Designing a nanobody against RraB

How can a nanobody grip a surface that mixes exposed charges with aromatic rings? On RraB, a ribonuclease E inhibitor from an unclassified Nocardioides, the site spans acidic helical surface, strands and a loop. A binder must cover the rings while giving partners to the polar groups it buries. All structures and binding outcomes here are computed, and none has been measured.

Target sequence: MPIERPRPPQRPFDTGHAGDDEQLTQMSEQRHLVTPRRWTHFLFFPDEAVAHAVGAERGVEWQIDVLATPDSSGWTLQLTRDAVQVSALAVKQARADFTVLAQSRGGEYDGWRAWL

Starting nanobody: EVQLLESGGGLVQAGDSLRLSCAASGRTSSTYTVGWFRQAPGKEREFVAAIRSSDGKTYYADSVKGRFTISRDNAKNTVYLQMNSLKPEDTAIYYCAADPPGHTLASFGPDYVDYWGQGTQVTVSS

Backbone model:
């Protein structure tokens, strides 16, 4: 194998969602995929009562916050778990599951963040 | 890494227009949601406008609806804020903000913004 100088990281992820792939790539480059993270998912609903109801259904597993959106068009349900090993497979599964959950109640899945 | 370069700020009179630009560079792609926040002296940084990366949907704070228009030039990877009918109350430092791909309305709070520009001053005199 020829000697190569270091290369910039390539896009190593193919979850089927370009935004998730980019976010995972950034986390990988910062070594954030090897340690547990606080993982928050964002679900949008036009109706506040719906956001609270969905949150209540998930309150055993997830920390729940419901906030009005900055543009006053609706409500964001935040679902948070600490100490999660975030992986491409977990991200793909979460997007599929939360998209179905949100859409079934008239909302949409609005992505995720991970932190220390 | 994303870098944001703001331009277009200045001193204008009430009723005037300005257009702010935010050029994104680095590994930024059309997938990042880009928006604008502003901060007046003694106030917290507040949401102004954003354009959702996935479908181009636009979002505006109530205080600027009908006066400000956000748009995106994908070829230049640049987001614009056209500010019409400016009022003294619009005086602030305007910050471009970039949020992770796929995030939109839910992530517009300043605590969730990944990248900030350095800000451009807009001053509207009566």

Residues are numbered sequentially along each chain, without an antibody numbering scheme. Every mutation is in the nanobody, and each variant is built on and compared with the best design so far, called the template.

1. What do Pro100Gln and Ala106Ile do in CDR3? Pro100 rests against the target's Gln23 and Arg113, and Ala106 against its Thr76. Prediction: the variant ranks higher and becomes the template. Gln100 still touches Gln23 and adds a hydrogen bond to the target's Gln26, while Ile106 only grazes its Thr69, Pro70 and Thr76. An amide plausibly suits this polar helix, though the mutations are not tested separately.

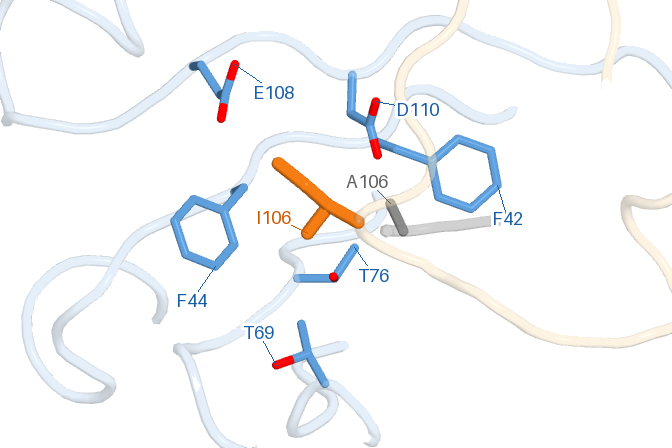
Ala106Ile near the target's Thr69 and Thr76, with the old side chain gray, the new one orange and target residues blue. Dashes in these pictures mark polar contacts in a single prediction; some don't hold up in repeat predictions, and the text doesn't count them.

2. How do Ile106Tyr and Ser107Gln fare? These CDR3 residues lie by the target's Thr76, which Ile106 brushes and Ser107 hydrogen-bonds. Prediction: the variant ranks far lower. It has no reliable binding pose, so new contacts cannot be read. Two larger side chains may crowd this corner.

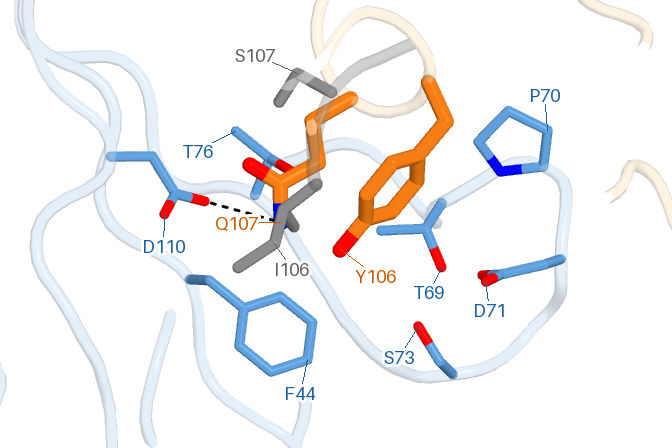
Ile106Tyr and Ser107Gln near the target's Thr69, Pro70 and Thr76.

3. What follows from Thr104Arg and Leu105His in CDR3? Thr104 hydrogen-bonds to the target's Asp110, and Leu105 has no lasting contact. Prediction: binding is much weaker, and the model settles on no placement. Arginine complements aspartate in charge, but may be too long here, or the histidine may disturb the loop.

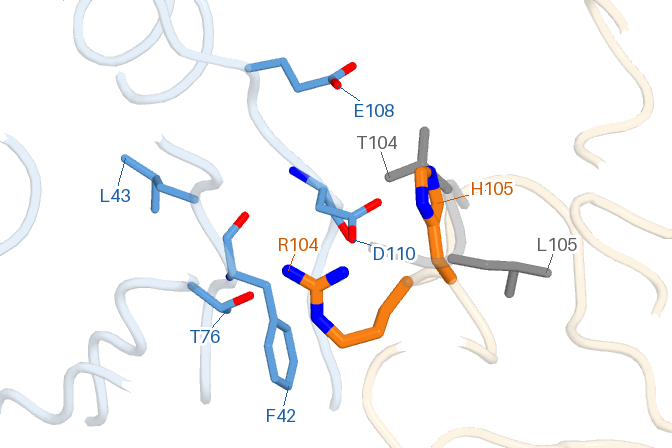
Thr104Arg and Leu105His, overlaid on the template's pose, near the target's Glu108 and Asp110.

4. What is the effect of Ser107Pro and Tyr115Phe? In CDR3, Ser107 hydrogen-bonds to the target's Thr76, and Tyr115 skims its Gln26. Prediction: the modelled interaction gets much weaker, with no dependable pose. Both mutations remove a hydroxyl, and proline also restricts the backbone, so lost hydrogen bonding or altered loop shape could be responsible.

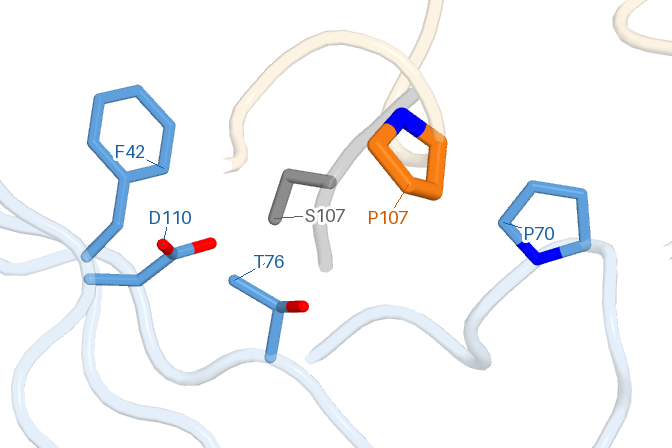
Ser107Pro, overlaid on the template's pose, near the target's Pro70 and Thr76.

5. Where do Tyr32Asn and Phe108Glu lead? Tyr32 in CDR1 lightly touches the target's Gln26, and Phe108 in CDR3 has no persistent target contact. Prediction: the variant falls far below the template, and its pose is uncertain. The old contacts do not explain this. The rings may support the binder's loops, and glutamate may be unwelcome near an acidic surface.

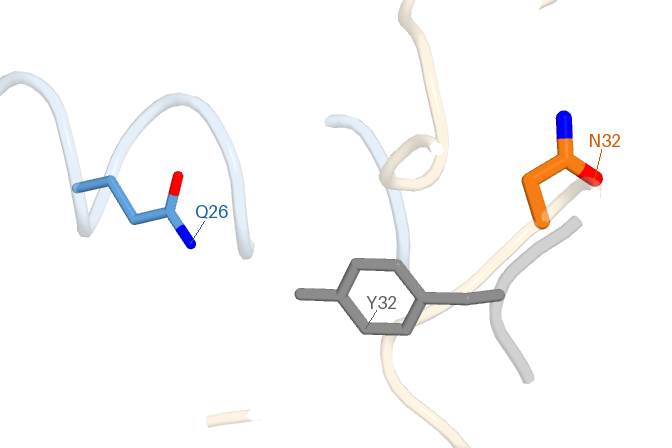
Tyr32Asn, overlaid on the template's pose, near the target's Gln26.

6. What happens with Leu105Asp and Tyr112Gln in CDR3? Leu105 holds no regular contact, whereas Tyr112 lies against the target's Phe42, Arg113 and Trp115 and forms a backbone hydrogen bond with Arg113. Prediction: binding is far weaker, and no credible pose emerges. Glutamine probably cannot replace the ring's broad surface, and the added acid may contribute.

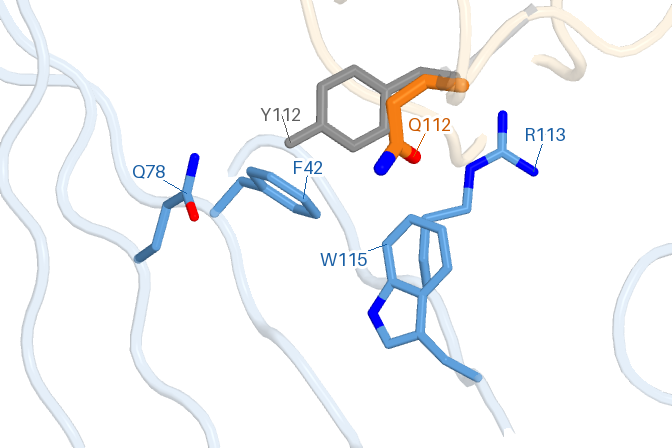
Tyr112Gln, overlaid on the template's pose, near the target's Phe42, Arg113 and Trp115.

7. How do Gln100Asp and Tyr112Phe compare with the template? Gln100 engages the target's Gln23 and Gln26, while Tyr112 covers its aromatic patch. Prediction: the variant ranks lower. Asp100 hardly reaches Gln26, and Phe112 keeps Arg113 and Trp115 but loses Phe42. The shorter acid and the missing hydroxyl could each loosen the fit.

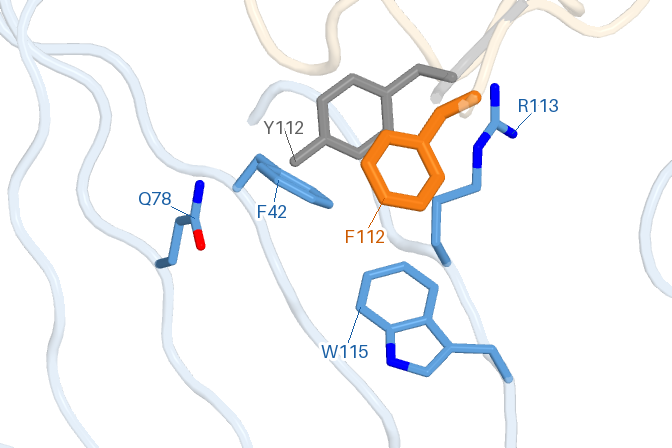
Tyr112Phe near the target's Phe42, Gln78, Arg113 and Trp115.

8. What do Tyr59Met and Thr104Asn bring? Tyr59 in CDR2 grazes the target's Asp71, and Thr104 hydrogen-bonds to its Asp110. Prediction: the modelled interaction gets stronger, and this variant is the new template. Met59 remains marginal, and Asn104 rests against Asp110. The binder's Phe108 now meets the target's Asp110, Gly111 and Arg113, so the gain may come from CDR3 settling differently.

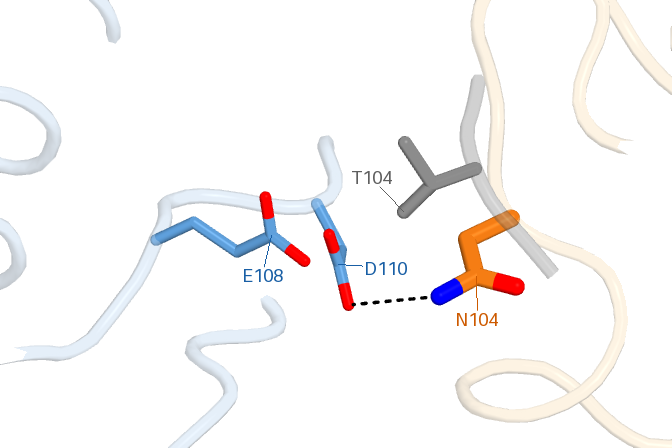
Thr104Asn near the target's Glu108 and Asp110.

9. What results from Arg52Leu and Ile106Phe? Arg52 in CDR2 forms a salt bridge with the target's Glu108, and Ile106 now sits against its Thr69 and Pro70. Prediction: the variant ranks much lower, without a trustworthy pose. Leucine cannot pair with the acid, and a ring at 106 may be too bulky, consistent with variant 2.

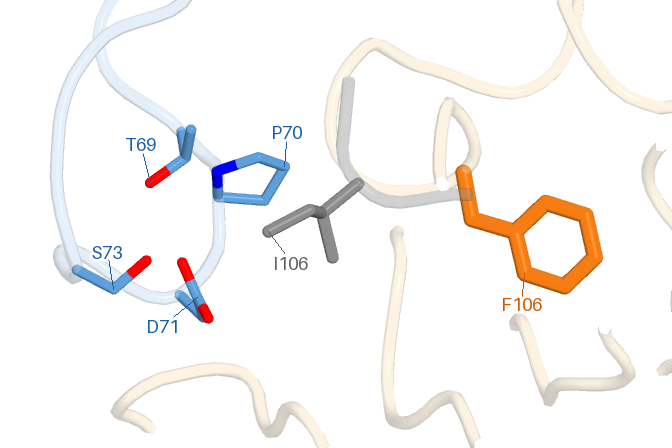
Ile106Phe, overlaid on the template's pose, near the target's Thr69 and Pro70.

10. What changes with Tyr32Leu and Tyr115Phe? In this template, Tyr32 hydrogen-bonds to the target's Glu22 and Tyr115 to its Gln26. Prediction: binding weakens greatly. The binder shifts, Leu32 makes no stable contact, and Phe115 only brushes Gln26. The binder's Asp55 also approaches the like-charged target Glu108. The tyrosines probably help hold the nanobody against the helix.

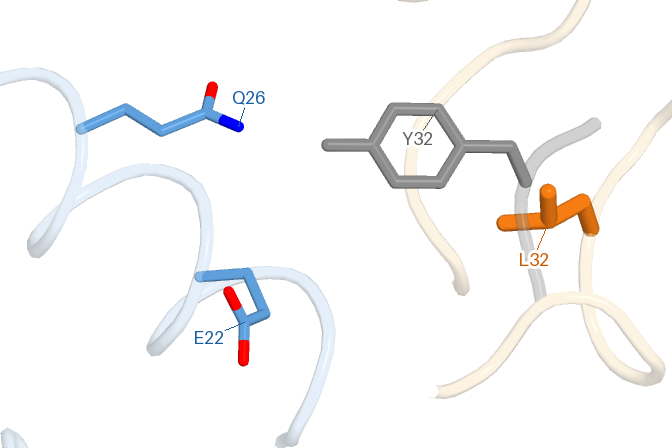
Tyr32Leu near the target's Glu22 and Gln26.

11. What about Tyr32Asn with Tyr112Phe? Tyr32 bonds to the target's Glu22, and Tyr112 contacts its Phe42, Arg113 and Trp115. Prediction: the modelled interaction gets far weaker. The pose moves and Asn32 loses touch with the target, while Phe112 keeps the tyrosine's contacts. This points toward position 32, where asparagine may be too short, without isolating it.

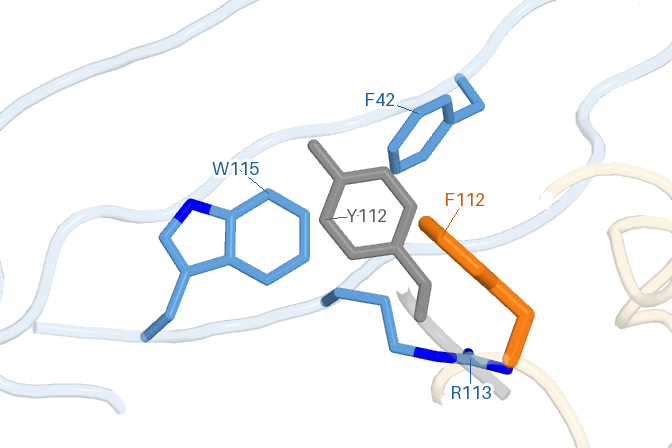
Tyr112Phe near the target's Phe42, Arg113 and Trp115.

12. How does CDR3 respond to Phe108Arg and Tyr112Lys? Both rings lie on the target's Phe42 and Arg113, with Phe108 also reaching Asp110 and Gly111, and Tyr112 reaching Trp115. Prediction: the variant ranks far lower. In a shifted pose, Arg108 touches the target's Phe44 and forms a salt bridge with Asp110, while Lys112 retains only the backbone hydrogen bond. The new charge pair apparently cannot repay the lost aromatic packing.

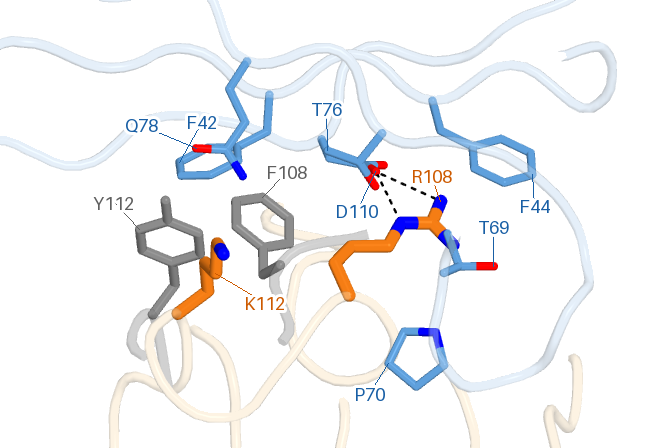
Phe108Arg and Tyr112Lys, with the template overlaid on the new pose, near the target's Phe42, Phe44 and Asp110.

13. What comes of His103Ala and Phe108Ala in CDR3? His103 loosely touches the target's Gln23, Arg95 and Asp110 through Trp112, while Phe108 lies across the neighbouring strand surface. Prediction: binding is much weaker, and the pose is unresolved. Two methyl groups probably leave too much space unfilled.

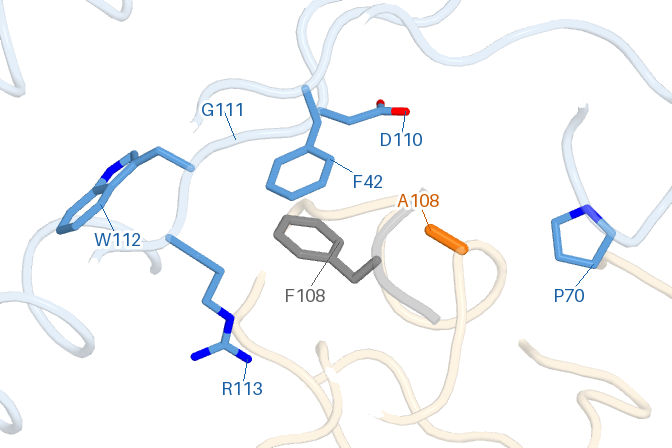
Phe108Ala, overlaid on the template's pose, near the target's Phe42, Asp110 and Arg113.

14. What do Thr28Gln and Tyr112Lys do together? Thr28 in CDR1 skims the target's Glu22, and Tyr112 occupies the aromatic patch. Prediction: the variant ranks well below the template, a large drop. Gln28 rests on Glu22 and Lys112 keeps the old partners, so these contacts do not explain it. The binder's Phe108 does lose the target's Gly111 and Arg113, and lysine may sit poorly beside that arginine.

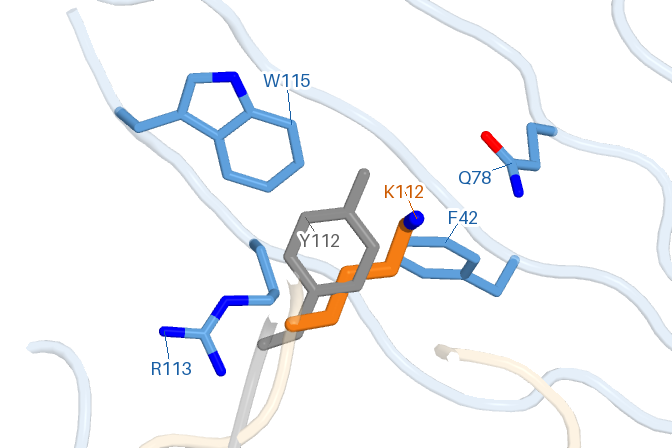
Tyr112Lys near the target's Phe42, Arg113 and Trp115.

15. What is the outcome of Met59Gly and His103Gln? Met59 grazes the target's Asp71, and His103 has only light contacts, including Asp110 through Trp112. Prediction: binding is far stronger, and the variant becomes the template. The pose shifts, and Gln103 lies against the target's Phe42, hydrogen-bonds to Arg113 and pairs backbone to backbone with Trp112. The binder's Thr31 reaches the target's Ala18 and Gly19. Glutamine's flexible amide probably suits the strand, though Gly59, still marginal, may make room for the move.

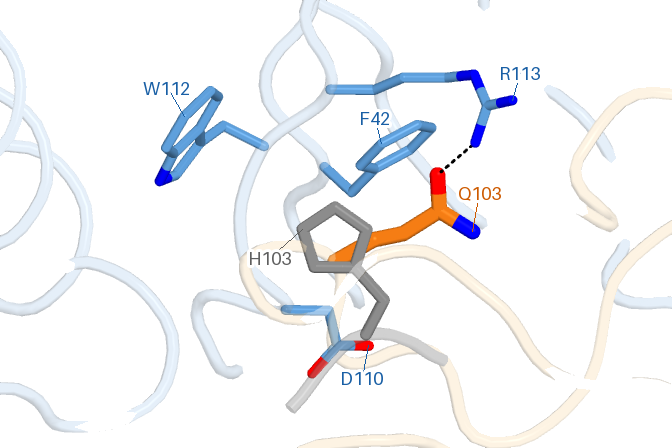
His103Gln, with the previous template overlaid on the new pose, near the target's Phe42, Trp112 and Arg113.

16. How do Tyr32Pro and Gly59Leu play out? Tyr32 now hydrogen-bonds to the target's Gln26, and Gly59 lies just within reach of its Asp71. Prediction: the modelled interaction gets much weaker. Leu59 presses on Asp71, but the binder moves and Pro32 has no lasting contact. The binder's Arg27 loses its salt bridge to the target's Glu29, and Thr31 leaves the helix, suggesting that CDR1 is dislodged.

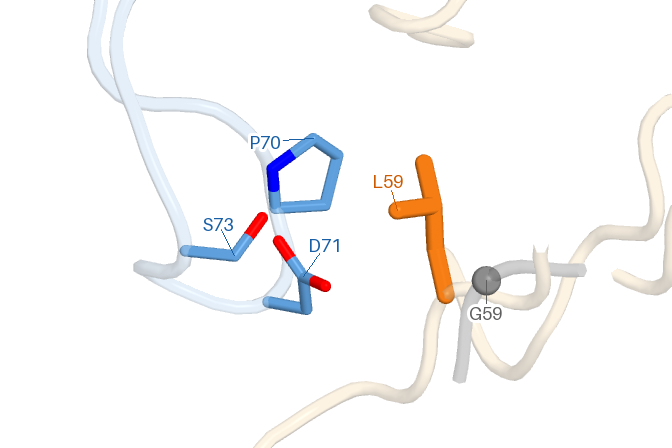
Gly59Leu near the target's Pro70, Asp71 and Ser73.

Variant 15 is the best design overall, ranking far above the start with a confidently modelled interface. It carries Tyr59Gly, Pro100Gln, His103Gln, Thr104Asn and Ala106Ile.

Final nanobody: EVQLLESGGGLVQAGDSLRLSCAASGRTSSTYTVGWFRQAPGKEREFVAAIRSSDGKTGYADSVKGRFTISRDNAKNTVYLQMNSLKPEDTAIYYCAADQPGQNLISFGPDYVDYWGQGTQVTVSS

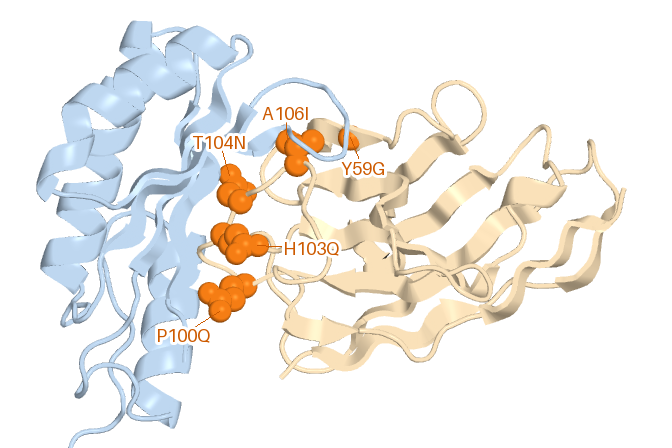
The final complex, with the target pale blue, the binder pale orange and side chains that differ from the start as orange spheres.

What does this target want? The predictions favor a CDR3 that pairs its backbone with the target's Asp110 and Trp112 through binder positions 102 to 104, with neutral amides at 100, 103 and 104. They favor binder Tyr112 over the target's Phe42 and Trp115, Tyr32 against its polar helix, and a small hydroxyl at 107 beside its Asp71. Charges pair up around this core: binder Arg27 with Glu22 and Glu29, Arg52 with Glu108 and Asp110, Lys57 with Glu108, and Asp114 with Arg113.

The predictions disfavor replacing the binder's Tyr32, Phe108, Tyr112 or Tyr115, placing a ring at 106, and adding charges to CDR3, even near an opposite charge. Because every variant pairs two mutations, these preferences are inferences, best supported where they recur with different partners, as at 32 and 112.